# Designing a minibinder for an Aeropyrum Trm112 family protein

The target is a Trm112 family protein from Aeropyrum.

Target sequence: MVRYYHIEMLACPECRNPRLILYVVREKRGAMPPQPERLKCRRWCYLFDRPASTVPLSTCVSSCVERDIEEGVLVCPACGRWYPIVEGIPVMMDDKYRDPERDREIASRLAGHVPEWVKLRAVAPVPLEPREAGEG

Starting binder: MKSEEELREELRKLYDKILDLIKASGGEDEDDDNDDDVRDFVVNVFVQLIKKNKPISDKLINEIVAILLSIFVPFSNEDRLKDLIDRFLKRN

All structures and effects on binding described here come from computer prediction, not from laboratory measurement.

## Helix 3 and its neighbors

What does N62D+A66L do to the starting binder, our initial parent sequence? N62 in helix 3 rests against the target's Y97, and A66 against its M93. Computed binding goes down sharply. The model cannot place the variant reliably, so neither mutation can be singled out.

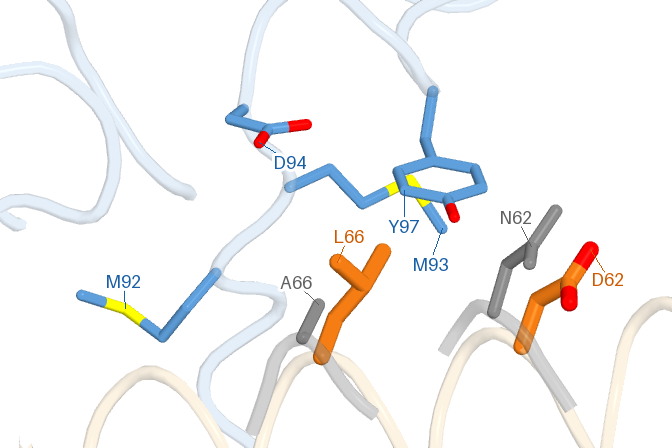
N62D+A66L near target M92, M93, D94 and Y97, with old side chains in gray, new ones in orange and target residues in blue. The close-ups each come from a single predicted structure, whose polar contacts are dashed; the description keeps to bonds found in a majority of the models.

How does L49I+E63R+E78D fare? L49 in helix 2 touches target I89, E63 in helix 3 touches M93, and E78 in helix 4 makes a salt bridge with K96 and a hydrogen bond to Y97. The variant scores far below the parent sequence, with no trustworthy bound structure. The shorter aspartate might fail to reach its partners, but the branching at 49 or charge reversal at 63 could equally be responsible.

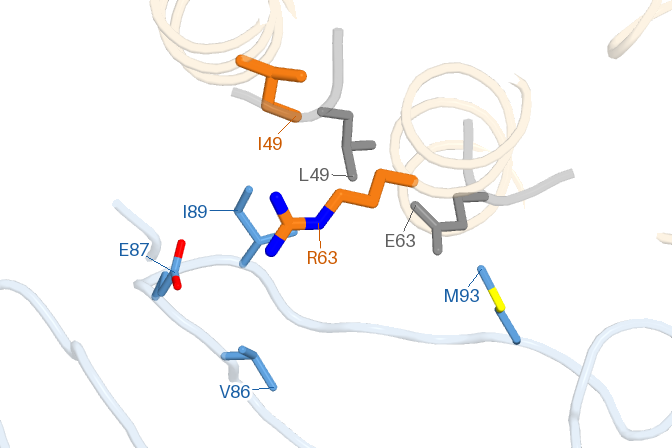
L49I and E63R with target V86, E87, I89 and M93.

## The loop after helix 3 and the face of helix 2

What follows from L69S+V73I? L69 in helix 3 hydrogen-bonds through its backbone to target R16, which V73 in the next loop only grazes. Computed binding is essentially unchanged, and the parent sequence stays. Both contacts persist, as one might expect of a bond that uses the main chain and a side chain at the fringe.

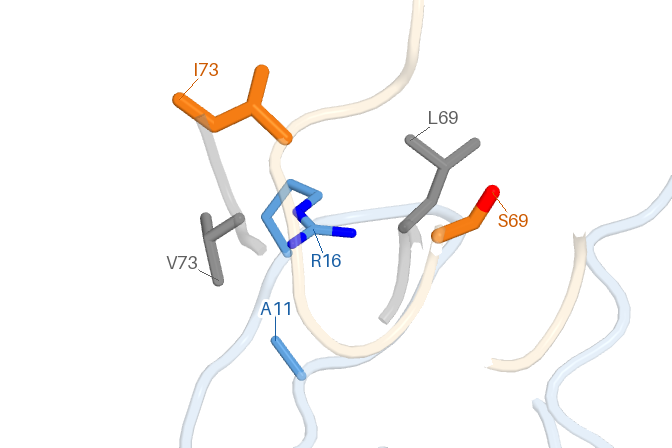
L69S+V73I with target A11 and R16.

What about F72D, in the same loop? F72 makes only glancing contact with target R16. The mutation is computed to be strongly unfavorable, and the binder's placement becomes uncertain. So faint a contact does not explain this; the ring may instead support the binder's own structure.

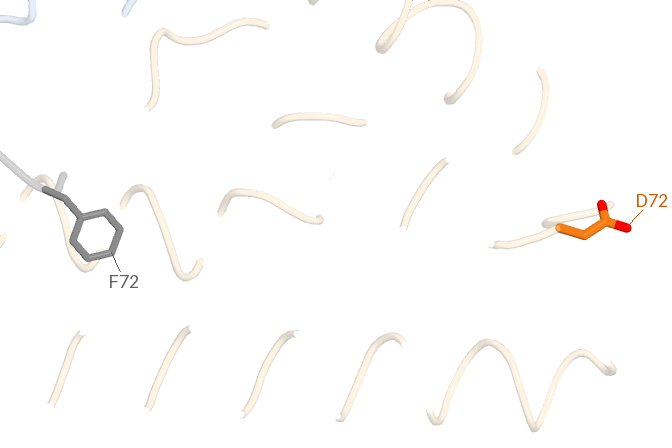
F72D, overlaid on the parent's pose, with no target residue near enough to draw.

How does the interface respond to V45Y+N62W? V45 in helix 2 brushes target I89, while N62 lies against Y97. The modelled interface deteriorates severely, leaving no dependable pose. Either large aromatic side chain could crowd the surface, though this step cannot tell them apart.

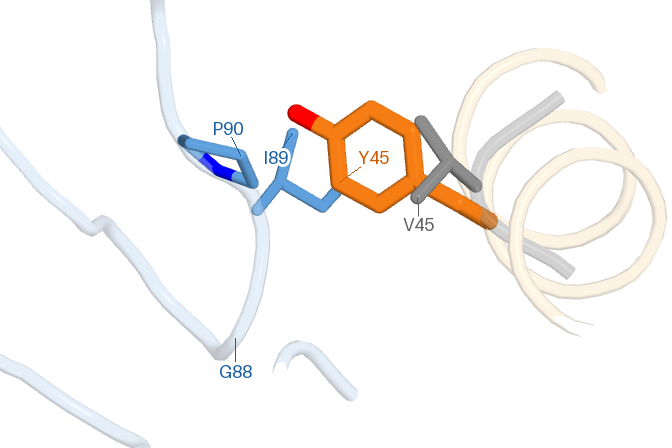
V45Y, overlaid on the parent's pose, with target G88, I89 and P90.

Does D37E make a difference? D37 in helix 2 lies against target L39. The variant scores level with the parent sequence and is not kept. Glutamate touches the same leucine with the same charge, so its extra length apparently adds little.

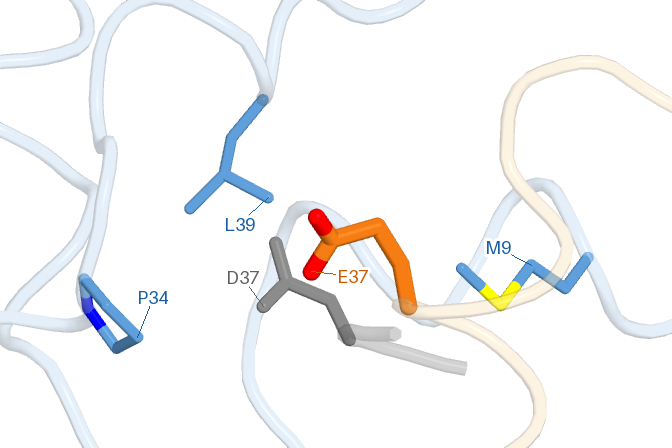
D37E with target M9, P34 and L39.

## Helix 3 along the target's M93, Y97 and R102

What is the effect of K59R? K59 in helix 3 has no consistent partner on the target. Computed binding goes up, and this variant becomes the parent sequence. R59 settles against target R102, and binder I71 gains contact with L10. Although both arginines are positive, their flat guanidinium groups can stack, which may offset the repulsion.

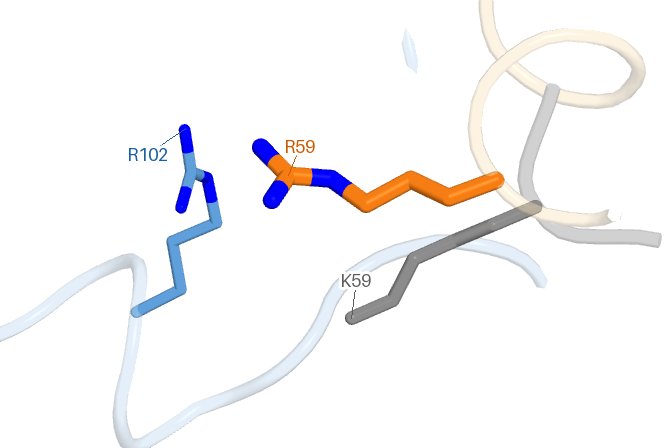
K59R with target R102.

Where does A66Y+V73A+K82R lead? A66 touches target M93, V73 skims R16, and K82 in helix 4 both leans on and hydrogen-bonds to Y97. The modelled interface improves, and all three mutations are carried forward.

Y66 spreads across target M92, M93, D94 and Y97 and hydrogen-bonds to D94. A73 still skims R16, while R82 touches Y97 without the hydrogen bond. Elsewhere, binder S70 gains a hydrogen bond to the backbone of target A11, but E78 loses its bonds to K96 and Y97, and I71 leaves L10. With so much shifting, no one mutation can take the credit.

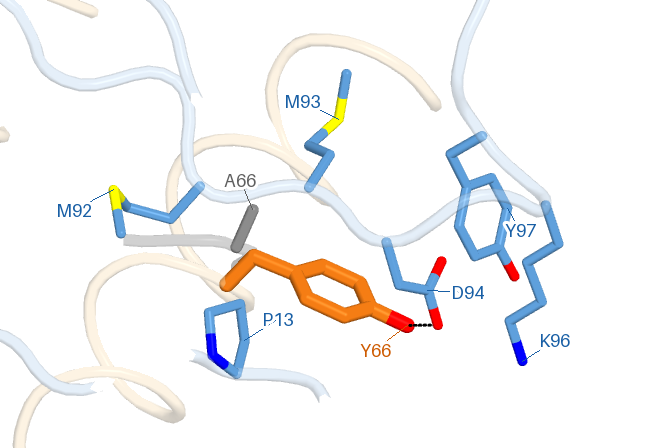
A66Y with target P13, M92, M93, D94, K96 and Y97.

What happens with N62G alone? The asparagine sits against target Y97. This variant scores below the parent sequence. G62 gives up Y97 and scarcely reaches M93, and binder Y66 loses contact with M92. The missing side chain is a likely cause, and glycine also tends to loosen a helix.

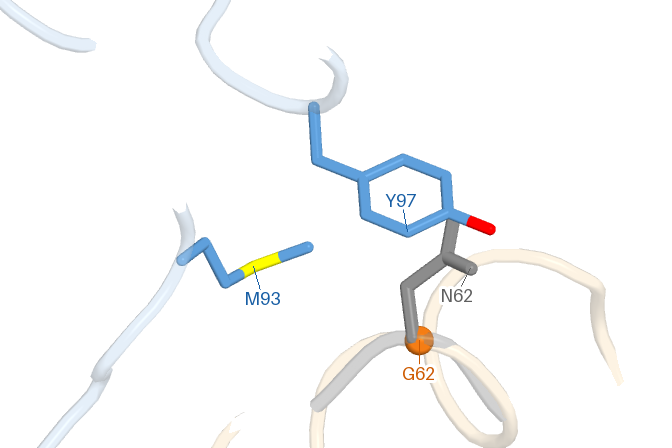
N62G with target M93 and Y97.

And N62Q, which lengthens the amide side chain resting on target Y97? It is computed to be unfavorable. Q62 touches both M93 and Y97, so the contacts alone do not account for the drop. Asparagine's particular size and shape may suit this spot.

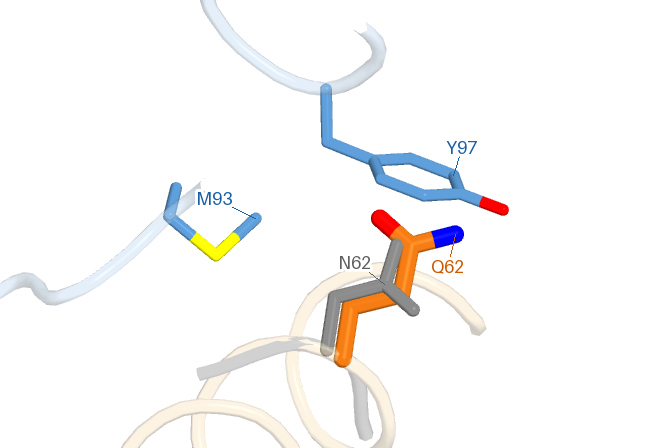
N62Q with target M93 and Y97.

What comes of D35W+N62I? D35 in helix 2 forms a salt bridge with target R42, and N62 still meets Y97. Computed binding goes down. W35 finds no lasting partner, while I62 touches M93 and Y97. The lost salt bridge, the replacement of asparagine, or both could be the cause.

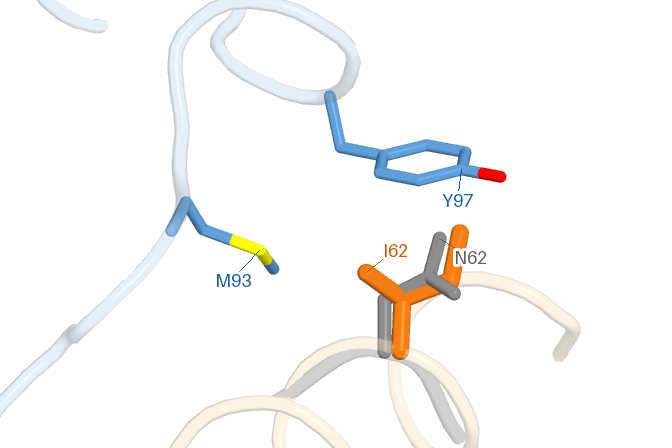
N62I with target M93 and Y97.

## Aromatic and charged positions across the interface

How does K52Y+F72Q compare with the parent sequence? K52 in helix 2 makes a salt bridge with target E87, and F72 lies at the edge of R16. The variant scores far below it and has no reliable docked position. Tyrosine cannot supply lysine's charge, but replacing F72 was already costly by itself, so the salt bridge's share is unknown.

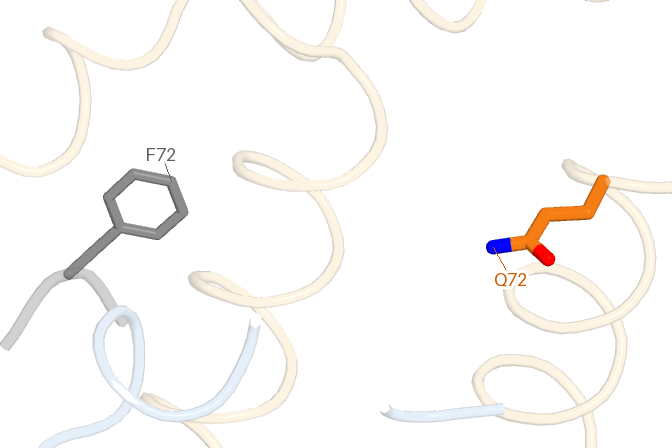
F72Q, overlaid on the parent's pose, with no target residue near enough to draw.

What does F41H+R59Q+R82H bring? F41 in helix 2 nestles against target V2, H6 and M9, R59 sits close to R102, and R82 touches Y97. The modelled interface deteriorates greatly, and the binding arrangement becomes uncertain. A polar histidine may suit the largely nonpolar patch poorly, although losing either arginine could also contribute.

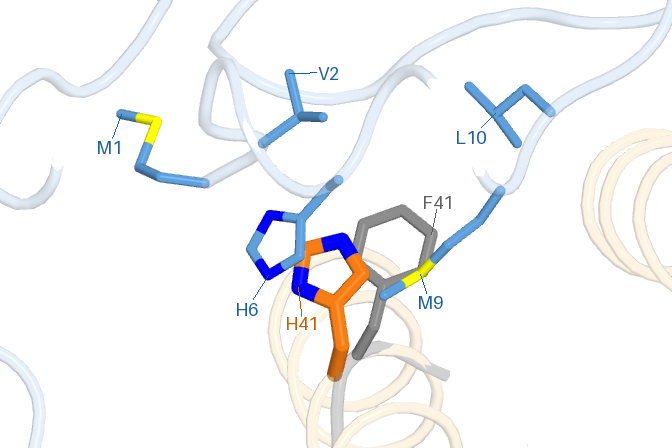
F41H, overlaid on the parent's pose, with target M1, V2, H6, M9 and L10.

What is the result of Y66G? The tyrosine covers target M92, M93, D94 and Y97 and hydrogen-bonds to D94. The mutation is computed to be favorable and enters the parent sequence. G66 only brushes M92. Binder E78 recovers its salt bridge with K96, while S70 loses a backbone hydrogen bond to R16.

Removing the ring may let the neighboring residues settle better. The tyrosine's broad contact was evidently dispensable, and the earlier gain may have come from the mutations that accompanied it.

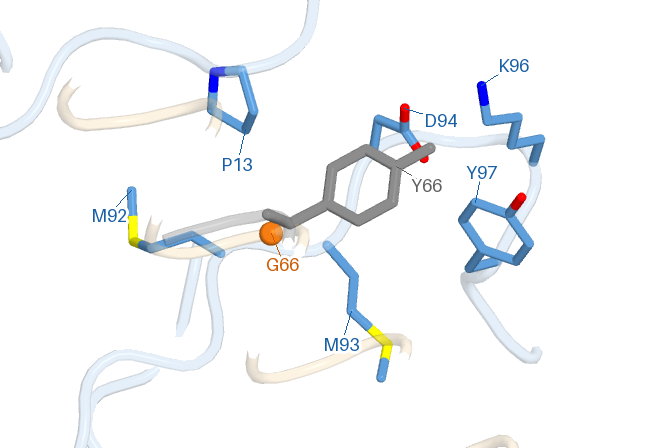
Y66G with target P13, M92, M93, D94, K96 and Y97.

## Around the target's I89, D94 and Y97

How does Q48R+L69K turn out? Q48 in helix 2 now only grazes target I89, and L69 bonds to R16 through its backbone. The variant scores above the parent sequence and replaces it. R48 lies against target M1 and I89 and hydrogen-bonds to the backbone of E87. K69 keeps the bond to R16 and adds a salt bridge with D94. Both long, positive side chains reach oxygen partners, so either or both may explain the gain.

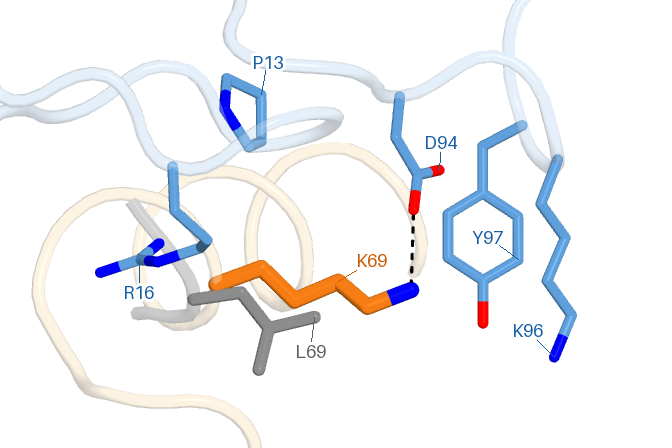
L69K with target P13, R16, D94, K96 and Y97.

What does G66E+K69M change? G66 lightly touches target P13 and M92, while K69 holds R16 and D94. Computed binding goes down steeply. E66 meets M93 but brings its negative charge near D94, and M69 loses both the salt bridge and the backbone bond.

Binder I71 gains contact with target M9 as F41 loses it, and the hydrogen bonds from binder F72 to R16 and from E78 to Y97 disappear. Trading attraction for repulsion beside D94 is a plausible cause, though neither mutation is tested alone.

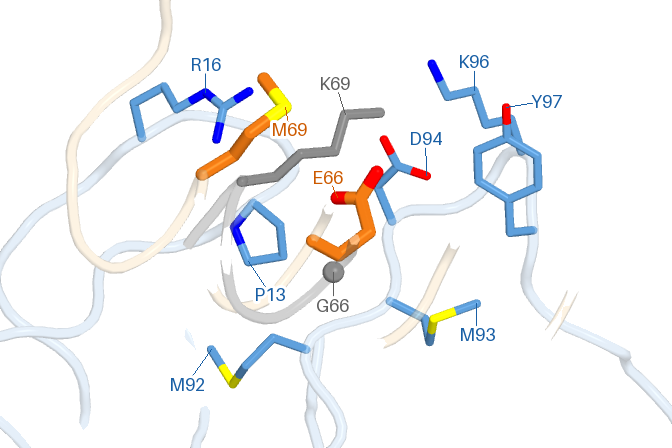
G66E+K69M with target P13, R16, M92, M93, D94, K96 and Y97.

Does E63M alter the picture? E63 in helix 3 rests on target M93. The mutation is computed to be roughly neutral and is not adopted. M63 makes the same contact, suggesting that the side chain's length matters more here than its negative charge.

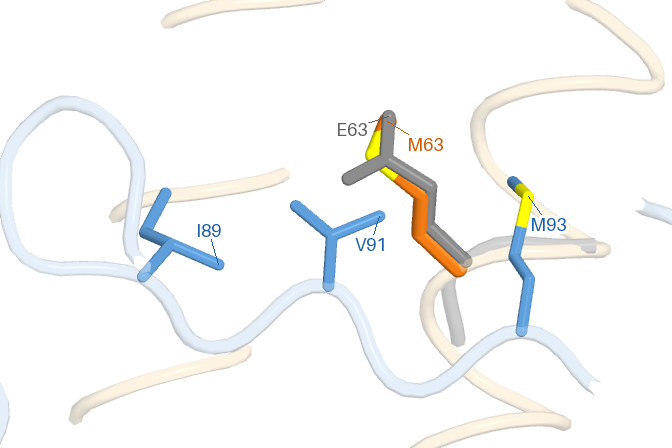
E63M with target I89, V91 and M93.

What about R82V? R82 in helix 4 leans on target Y97. The variant scores about the same, so the arginine stays. The short valine hardly reaches Y97, which implies that this contact contributes little at this stage.

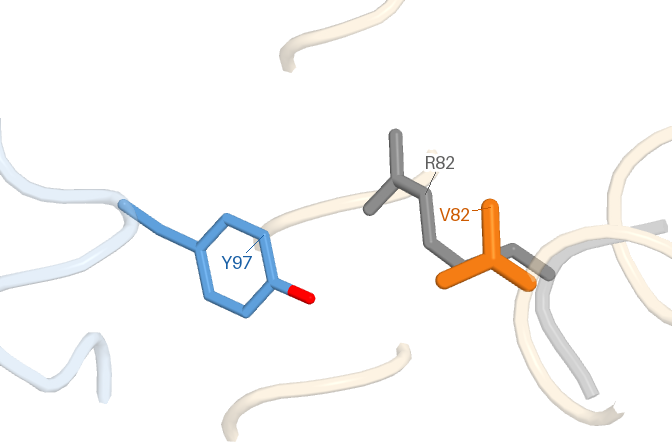
R82V with target Y97.

## The resulting complex

The best design carries Q48R+K59R+A66G+L69K+V73A+K82R. It scores far above the starting binder, and its interface is predicted with confidence.

Final binder: MKSEEELREELRKLYDKILDLIKASGGEDEDDDNDDDVRDFVVNVFVRLIKKNKPISDRLINEIVGILKSIFAPFSNEDRLRDLIDRFLKRN

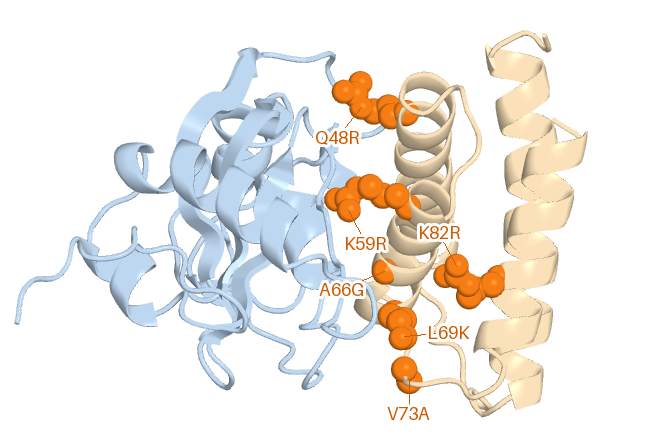
The final complex, with the target in pale blue, the binder in pale orange and side chains that differ from the start as orange spheres.

## What this target wants from a binder

Along helix 2, the predictions favor a nonpolar center with positive side chains nearby. Binder V38 and F41 cover target M9, with F41 also reaching V2 and H6, and L49 meets I89. R48 and K52 engage the backbone and charge of target E87. None of these positions is tested in isolation.

On helix 3, they favor arginine at 59 beside target R102, asparagine at 62 against Y97, glycine over tyrosine at 66, and lysine at 69, introduced together with R48, facing D94. Binder V65 adds contact with target Y97, I67 with P90 and M92, and S70 hydrogen-bonds to the backbone of A11. Beyond this helix, the favored design keeps F72, whose backbone bonds to target R16, and E78, which reaches K96 and Y97. Positions 37, 63, 73 and 82 appear to allow some variation.

The predictions argue against replacing N62, making position 72 polar, or putting an acid near target D94 while removing its lysine partner. They also caution against adding bulk just to touch more of the target, since glutamine at 62 and tyrosine at 66 each touch more yet score below a smaller residue.